The target was a type IV toxin-antitoxin system antitoxin of the AbiEi family from Rothia nasimurium, possibly a single domain of the full protein. Its site comprised a strand available for backbone pairing, flanked by helices and loops bearing both hydrophobic and polar side chains.

Target sequence: MPPNMWELMVYRGDLVYLHHGIYTHRTTQITPLFKAQSLALISPADYLYRLRFSRHAAAWILGYLDTLPETRVDVDYDRNRRLNIPRAYRSSFAAHVATLNPQDTMSLGPITLTTPLKTALDLVTYCKDDDANNAIVNILTAPGNRATPASFLEAVATSPAVRESAYRRAQFLVDIATIKAT

Starting sequence of the 68-residue minibinder: MSRLAAALPGLSDRVRDRILDLVDSGEADVNAPDLSEPSFFLPDPDDPDRVYVFVPDGDDFRVYVREL

Structure prediction before any mutation:
Amino acid sequence: MPPNMWELMVYRGDLVYLHHGIYTHRTTQITPLFKAQSLALISPADYLYRLRFSRHAAAWILGYLDTLPETRVDVDYDRNRRLNIPRAYRSSFAAHVATLNPQDTMSLGPITLTTPLKTALDLVTYCKDDDANNAIVNILTAPGNRATPASFLEAVATSPAVRESAYRRAQFLVDIATIKAT
Amino acid sequence: MSRLAAALPGLSDRVRDRILDLVDSGEADVNAPDLSEPSFFLPDPDDPDRVYVFVPDGDDFRVYVREL
Repeated sequence: MPPNMWELMVYRGDLVYLHHGIYTHRTTQITPLFKAQSLALISPADYLYRLRFSRHAAAWILGYLDTLPETRVDVDYDRNRRLNIPRAYRSSFAAHVATLNPQDTMSLGPITLTTPLKTALDLVTYCKDDDANNAIVNILTAPGNRATPASFLEAVATSPAVRESAYRRAQFLVDIATIKAT
Repeated sequence: MSRLAAALPGLSDRVRDRILDLVDSGEADVNAPDLSEPSFFLPDPDDPDRVYVFVPDGDDFRVYVREL
């Protein structure tokens, strides 16, 4: 029996998996803008402008993670505006209340997301998984961004949300990033 | 023809020709697709705010154009 067109693409190796059942062609350049477009695609259109992509999602968009974890997509929403994501989308998003300061926020195509420094700070504060740790180290070693080990430790030291265990992990990750830079 | 055709050189002729026909025919649905099904996503090379989403539909595709 001849394959249908979808099965033919699968058989020929034409498709690359992105996330949440979304594929693209194997020759498509997976840029930060493309990743932003792919996340906007699965987002509720009426709510997209209220969301800021954060943590693992921001790290993936910006290239600090190779793959988007198949868990719910991390998004922030304004502390002063209750977010009521439609039921059909709740299994796809992990919504976190936050103060959406412009200094911690950047735009990329159809979305907003946390800056590299804020992304690293959120990951060390709220996450303990290996992907979070790897993303932080990649942020701290990337050329051309303002998320240096010194600026990261200063942000950690002044953040009221950072607990003792997260502080110790931040220092450990800075030590790793410093060794990789040498 | 859009630069989309130039972005698809590795597809079989059958699949590539059908994708291009769906895009060129203007039959793309502007509504949000139901992404409970697997889908094939292509950005518009000429418009960063536009993407095409192809959802399997039997032996064919349903095509959606999404303004982002």

All structures and outcomes were computed, and none was measured in a laboratory. Each step was made from, and compared with, the best design so far. Residues belong to the binder unless marked as the target's.

Step 1, F to N at position 40, was predicted to be highly detrimental to binding. In the binder's first strand, F40 had packed against target W6 and L15. N40 touched target W6 and T24 and hydrogen-bonded to target H25, but it lost target L15, and the binder shifted. The new bond apparently could not make up for a large hydrophobic ring, and F40 was retained.

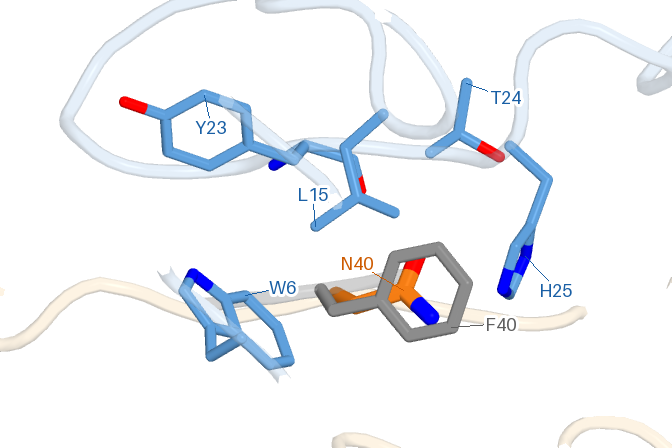
F to N at position 40, with the old side chain gray, the new one orange, and target W6, L15, Y23, T24 and H25 blue. Each close-up shows one of several predicted models, with close polar atoms joined by dashes; the discussion ignores those that don't recur across predictions.

In step 2, given D to R at position 17, predicted binding rose. Neither side chain, in the second helix, made a lasting contact with the target, so the contacts did not explain the benefit of this charge reversal. R17 was carried forward.

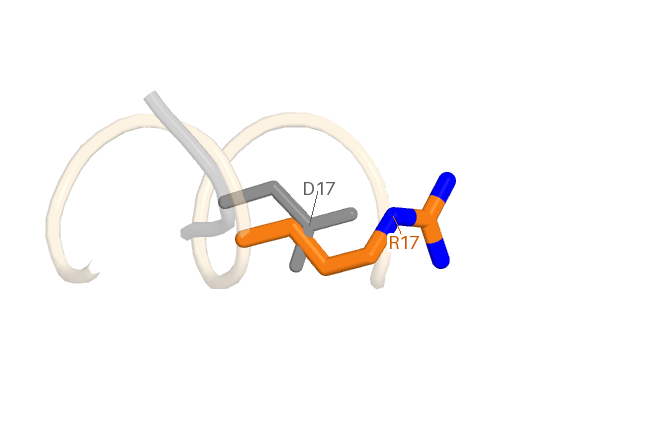
D to R at position 17, with no target residue near enough to draw.

Step 3 combined R to E at position 3 with F to I at position 41, and the likely result was no change in binding. Position 3, in the first helix, engaged the target in neither form. In the first strand, I41 gave up the ring's contact with target Q37 but still packed against target L18, I22, F34, S38 and L41 and kept the backbone hydrogen bonds to target Y23 and T24. This largely hydrophobic patch seemed to accept either side chain. The pair was not adopted.

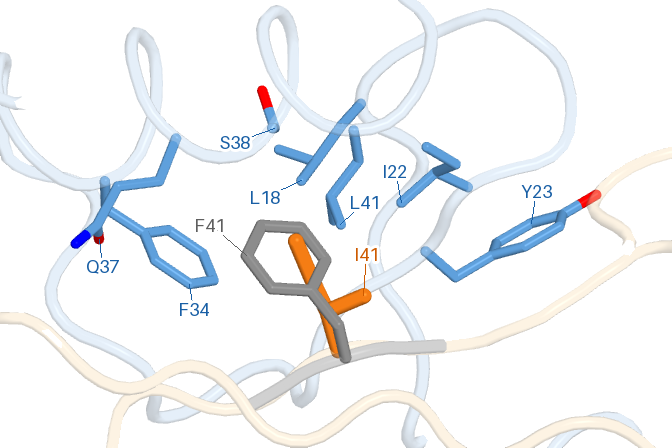
F to I at position 41, among target L18, I22, F34, Q37 and L41.

In step 4, a binder carrying F to I at position 41 and V to A at position 65 was expected to gain affinity. I41 made the same contacts as in step 3, while position 65, in the third strand, had no stable contact before or after. Elsewhere, hydrogen bonds appeared from G10 to target R12, R14 to target P3, and L68 to target Q37. Neither replacement was tested alone, so the gain belonged to the pair, and both were kept.

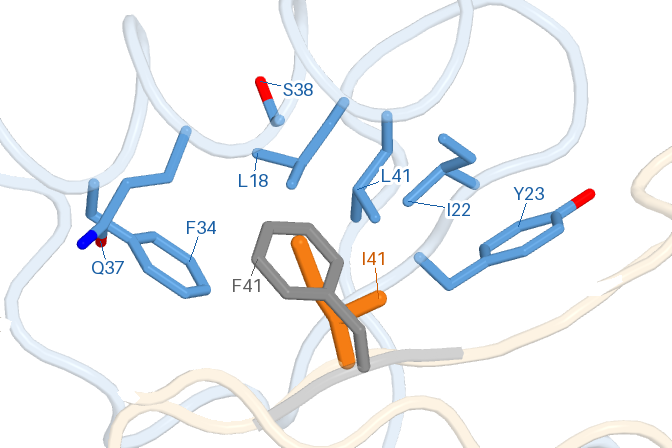
F to I at position 41, beside target I22, Y23, F34, S38 and L41.

The modelled effect of step 5, D to N at position 49, was to weaken binding. Both forms of this loop residue only grazed target Q37. Elsewhere, L35 and P38 gained contacts, while G10 lost its bond to target R12 and L11 lost target M9 and D14. The local contacts gave no clear reason why removing the charge mattered. D49 stayed.

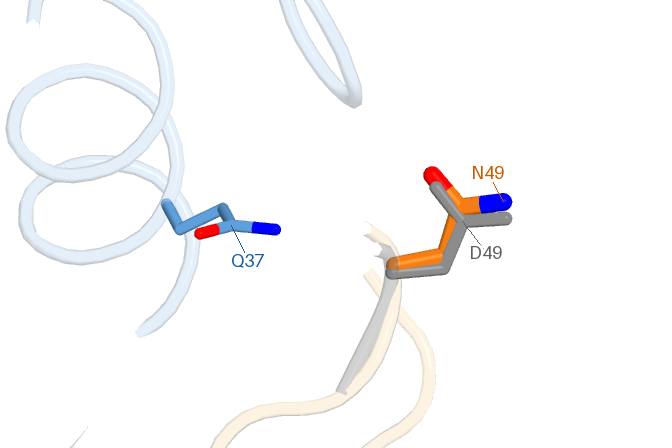
D to N at position 49, near target Q37.

Step 6, L to H at position 8 with L to F at position 42, was computed to be strongly detrimental to binding. The loop residue L8 had rested against target H25, whereas H8 found no steady partner, and neighbouring A7 lost its backbone hydrogen bond to target T27. Position 42, in the first strand, remained at the fringe of the interface. Lost loop packing or added bulk could have been responsible, and both replacements were discarded.

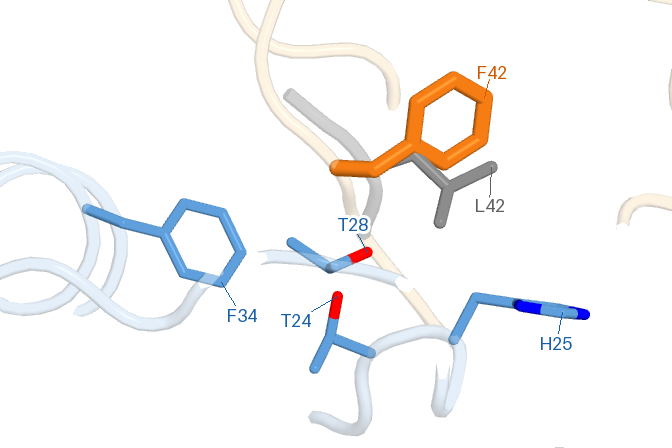
L to F at position 42, with target T24, H25, T28 and F34.

With V to F at position 15 in step 7, predicted binding dropped. From the second helix, V15 had packed against target M5 and M9, but F15 kept only the latter. The bonds from G10 and R14 to the target also disappeared, although L35 gained a contact. The ring may have been too large to sit against both methionines, and V15 was retained.

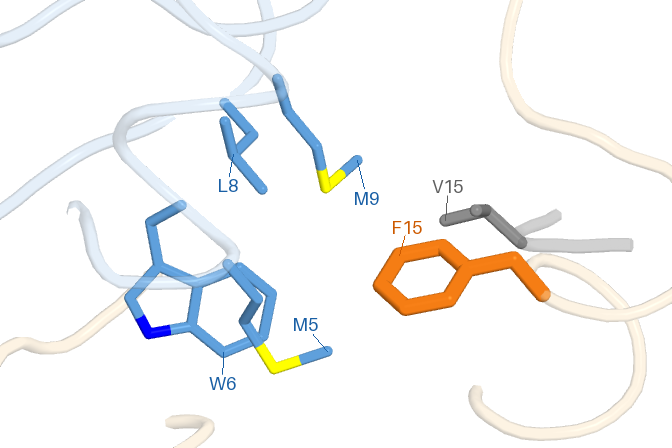
V to F at position 15, with target M5, W6, L8 and M9.

Step 8 paired E to R at position 37 with L to V at position 42, and the likely result was better binding. The loop residue E37 had brushed target G21, while R37 made no persistent contact. V42, like the leucine, only skimmed target T24, H25, T28 and F34. D59 gained a backbone hydrogen bond with target M5, while G10 and L11 lost contacts. Valine generally favors strands, but the contacts neither explained the gain nor assigned it to one replacement. Both were carried forward.

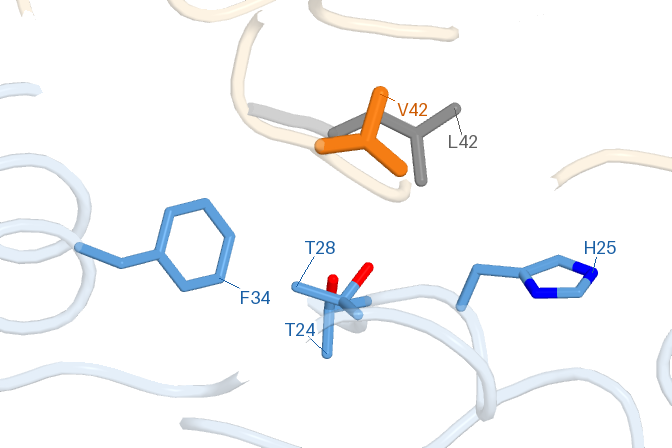
L to V at position 42, with target T24, H25, T28 and F34.

In step 9, with D to T at position 49 and D to E at position 60, affinity was expected to hold steady. T49 remained in marginal contact with target Q37, and E60, in the third strand, lost only a faint contact with target M5. Such peripheral changes were consistent with a neutral result, and neither was kept.

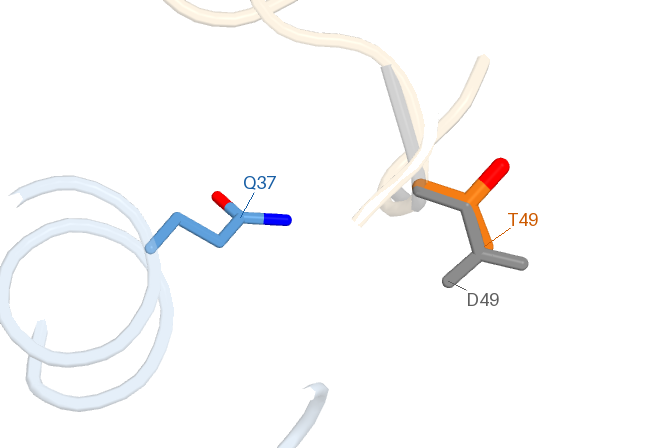
D to T at position 49, near target Q37.

Step 10 introduced L to E at position 8 and D to Y at position 59, which together weakened modelled binding. E8 lost the packing against target H25 and merely grazed target T27. In its loop, Y59 preserved the backbone bond with target M5 and added packing against target N4. The contacts pointed toward position 8 as the cause, and the pair was dropped.

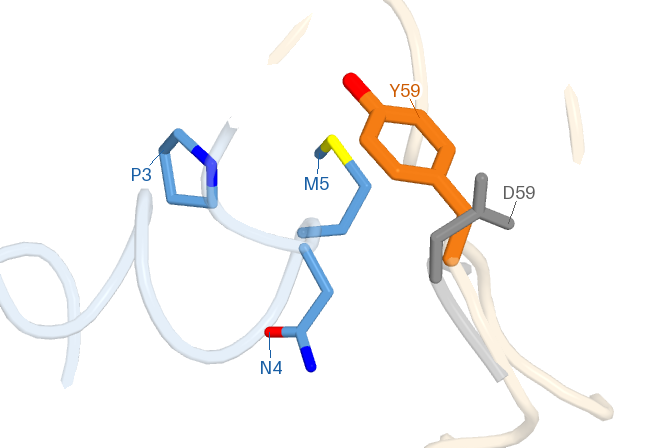
D to Y at position 59, with target P3, N4 and M5.

In step 11, P to G at position 9 and F to L at position 40 left the binder with far lower predicted affinity. F40 had contacted target W6, M9, L15 and Y23, whereas L40 reached only target W6 and T24. G9 lost a slight contact with target R12, and L8, D59 and F61 also lost contacts. Together with step 1, this suggested that position 40 needed a broad ring, although glycine may also have loosened its loop. Neither replacement was kept.

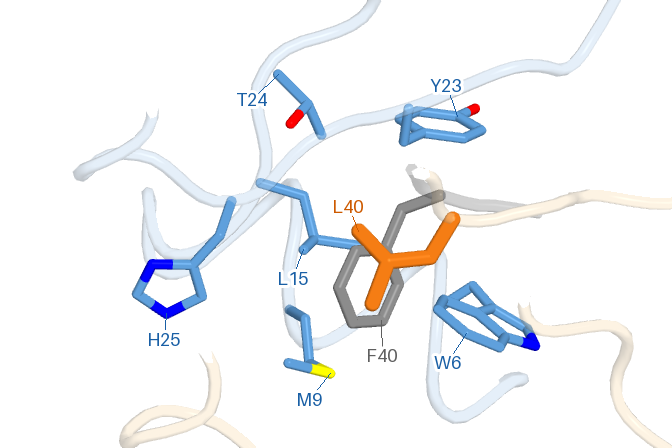
F to L at position 40, with target W6, M9, L15, Y23 and T24.

Step 12, L to E at position 8 alone, was predicted to be detrimental to binding. Packing against target H25 again disappeared, and E8 came only within marginal reach of target R12 and R26. Proximity to these arginines apparently did not compensate for the lost nonpolar contact. This replacement could therefore account for step 10 without any harm from Y59. L8 stayed.

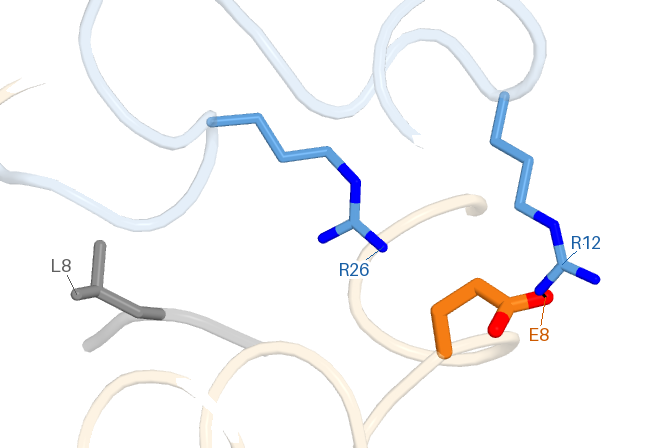
L to E at position 8, with the old binder laid onto the new pose, near target R12 and R26.

In step 13, given A to P at position 7 and L to Y at position 11, computed binding fell. P7, in the first helix, lost the backbone bond to target T27. The loop residue L11 had lightly touched target M5 and M9, while Y11 packed against target H25, which L8 no longer did. Proline may have distorted the helix, or tyrosine may have displaced L8. Both were discarded.

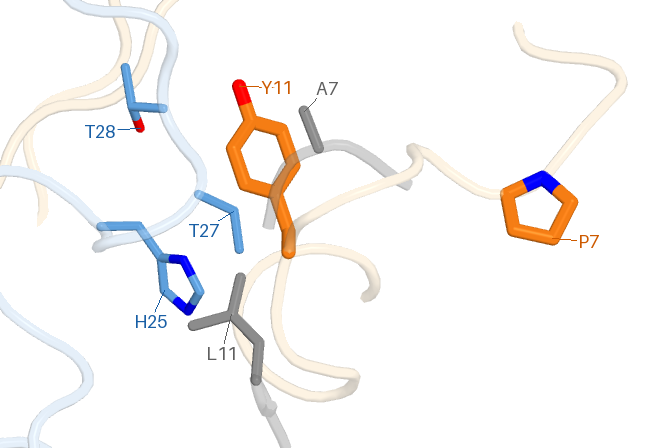
L to Y at position 11 and A to P at position 7, with the old binder laid onto the new pose, near target H25, T27 and T28.

Step 14 joined L to I at position 8 with S to E at position 39, and the likely result was much worse binding. Although hydrophobic, I8 did not hold target H25, hinting that shape mattered there. In the first strand, E39 kept the backbone bonds with target G21 and Y23, but L35 and V53 lost target L41. The cost could not be divided between the replacements, and neither was adopted.

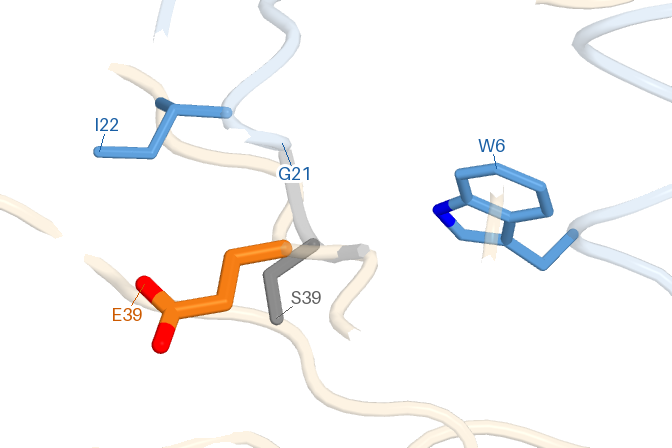
S to E at position 39, with target W6, G21 and I22.

In step 15, with F to N at position 40 and P to A at position 43, affinity was expected to fall sharply. F40 had packed against target W6, M9, L15 and Y23, and P43, in the same strand, against target T28 and F34. The variant could not be placed reliably on the target, so its contacts were unknown. N40 had been very costly alone, leaving the effect of A43 unresolved. The pair was rejected.

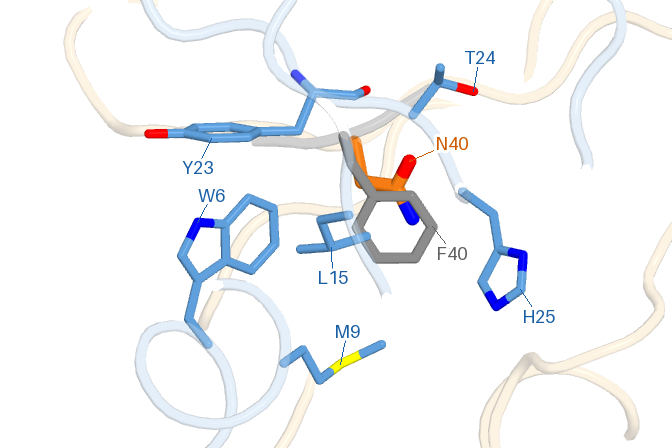
F to N at position 40, with target W6, M9, L15 and Y23.

The best design overall came from step 8 and carried R17, R37, I41, V42 and A65. Its interface was modelled with confidence, and it was predicted to bind far better than the starting design.

Final sequence: MSRLAAALPGLSDRVRRRILDLVDSGEADVNAPDLSRPSFIVPDPDDPDRVYVFVPDGDDFRVYAREL

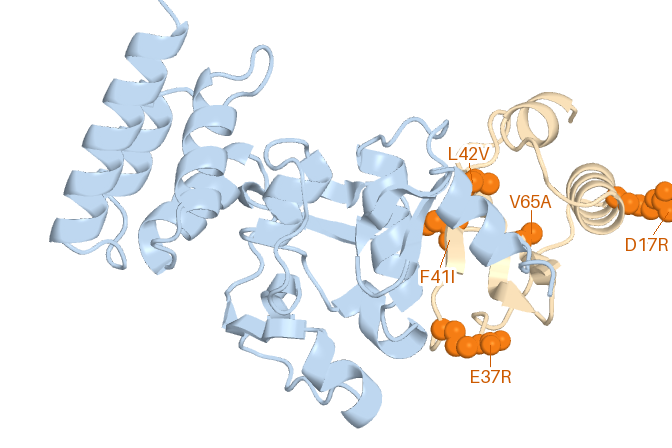
The whole final complex, with the target pale blue, the binder pale orange, and side chains that differ from the start as orange spheres.

Overall, the predictions favored a binder strand whose backbone bonded to target G21, Y23 and T24 through positions 39 and 41. They favored phenylalanine at position 40, against target W6, M9, L15 and Y23, and a hydrophobic side chain such as isoleucine at position 41, against target L18, I22, F34 and L41. Leucine suited position 8, against target H25, and compact valine was preferred to phenylalanine at position 15. Supporting contacts, never varied alone, came from P38, P56 and F61 around target W6, P43 on target F34, and V51, V53 and L68 around target Q37 and L41. Arginine at position 17 and aspartate over asparagine at position 49 were favored for reasons the contacts did not reveal.

The clearest things to avoid were a small polar residue at position 40, an acidic one at position 8 and a bulky ring at position 15. Histidine or isoleucine at position 8, as well as P7, G9, Y11, E39, L40 and F42, were disfavored only in pairs, so their individual costs remained uncertain.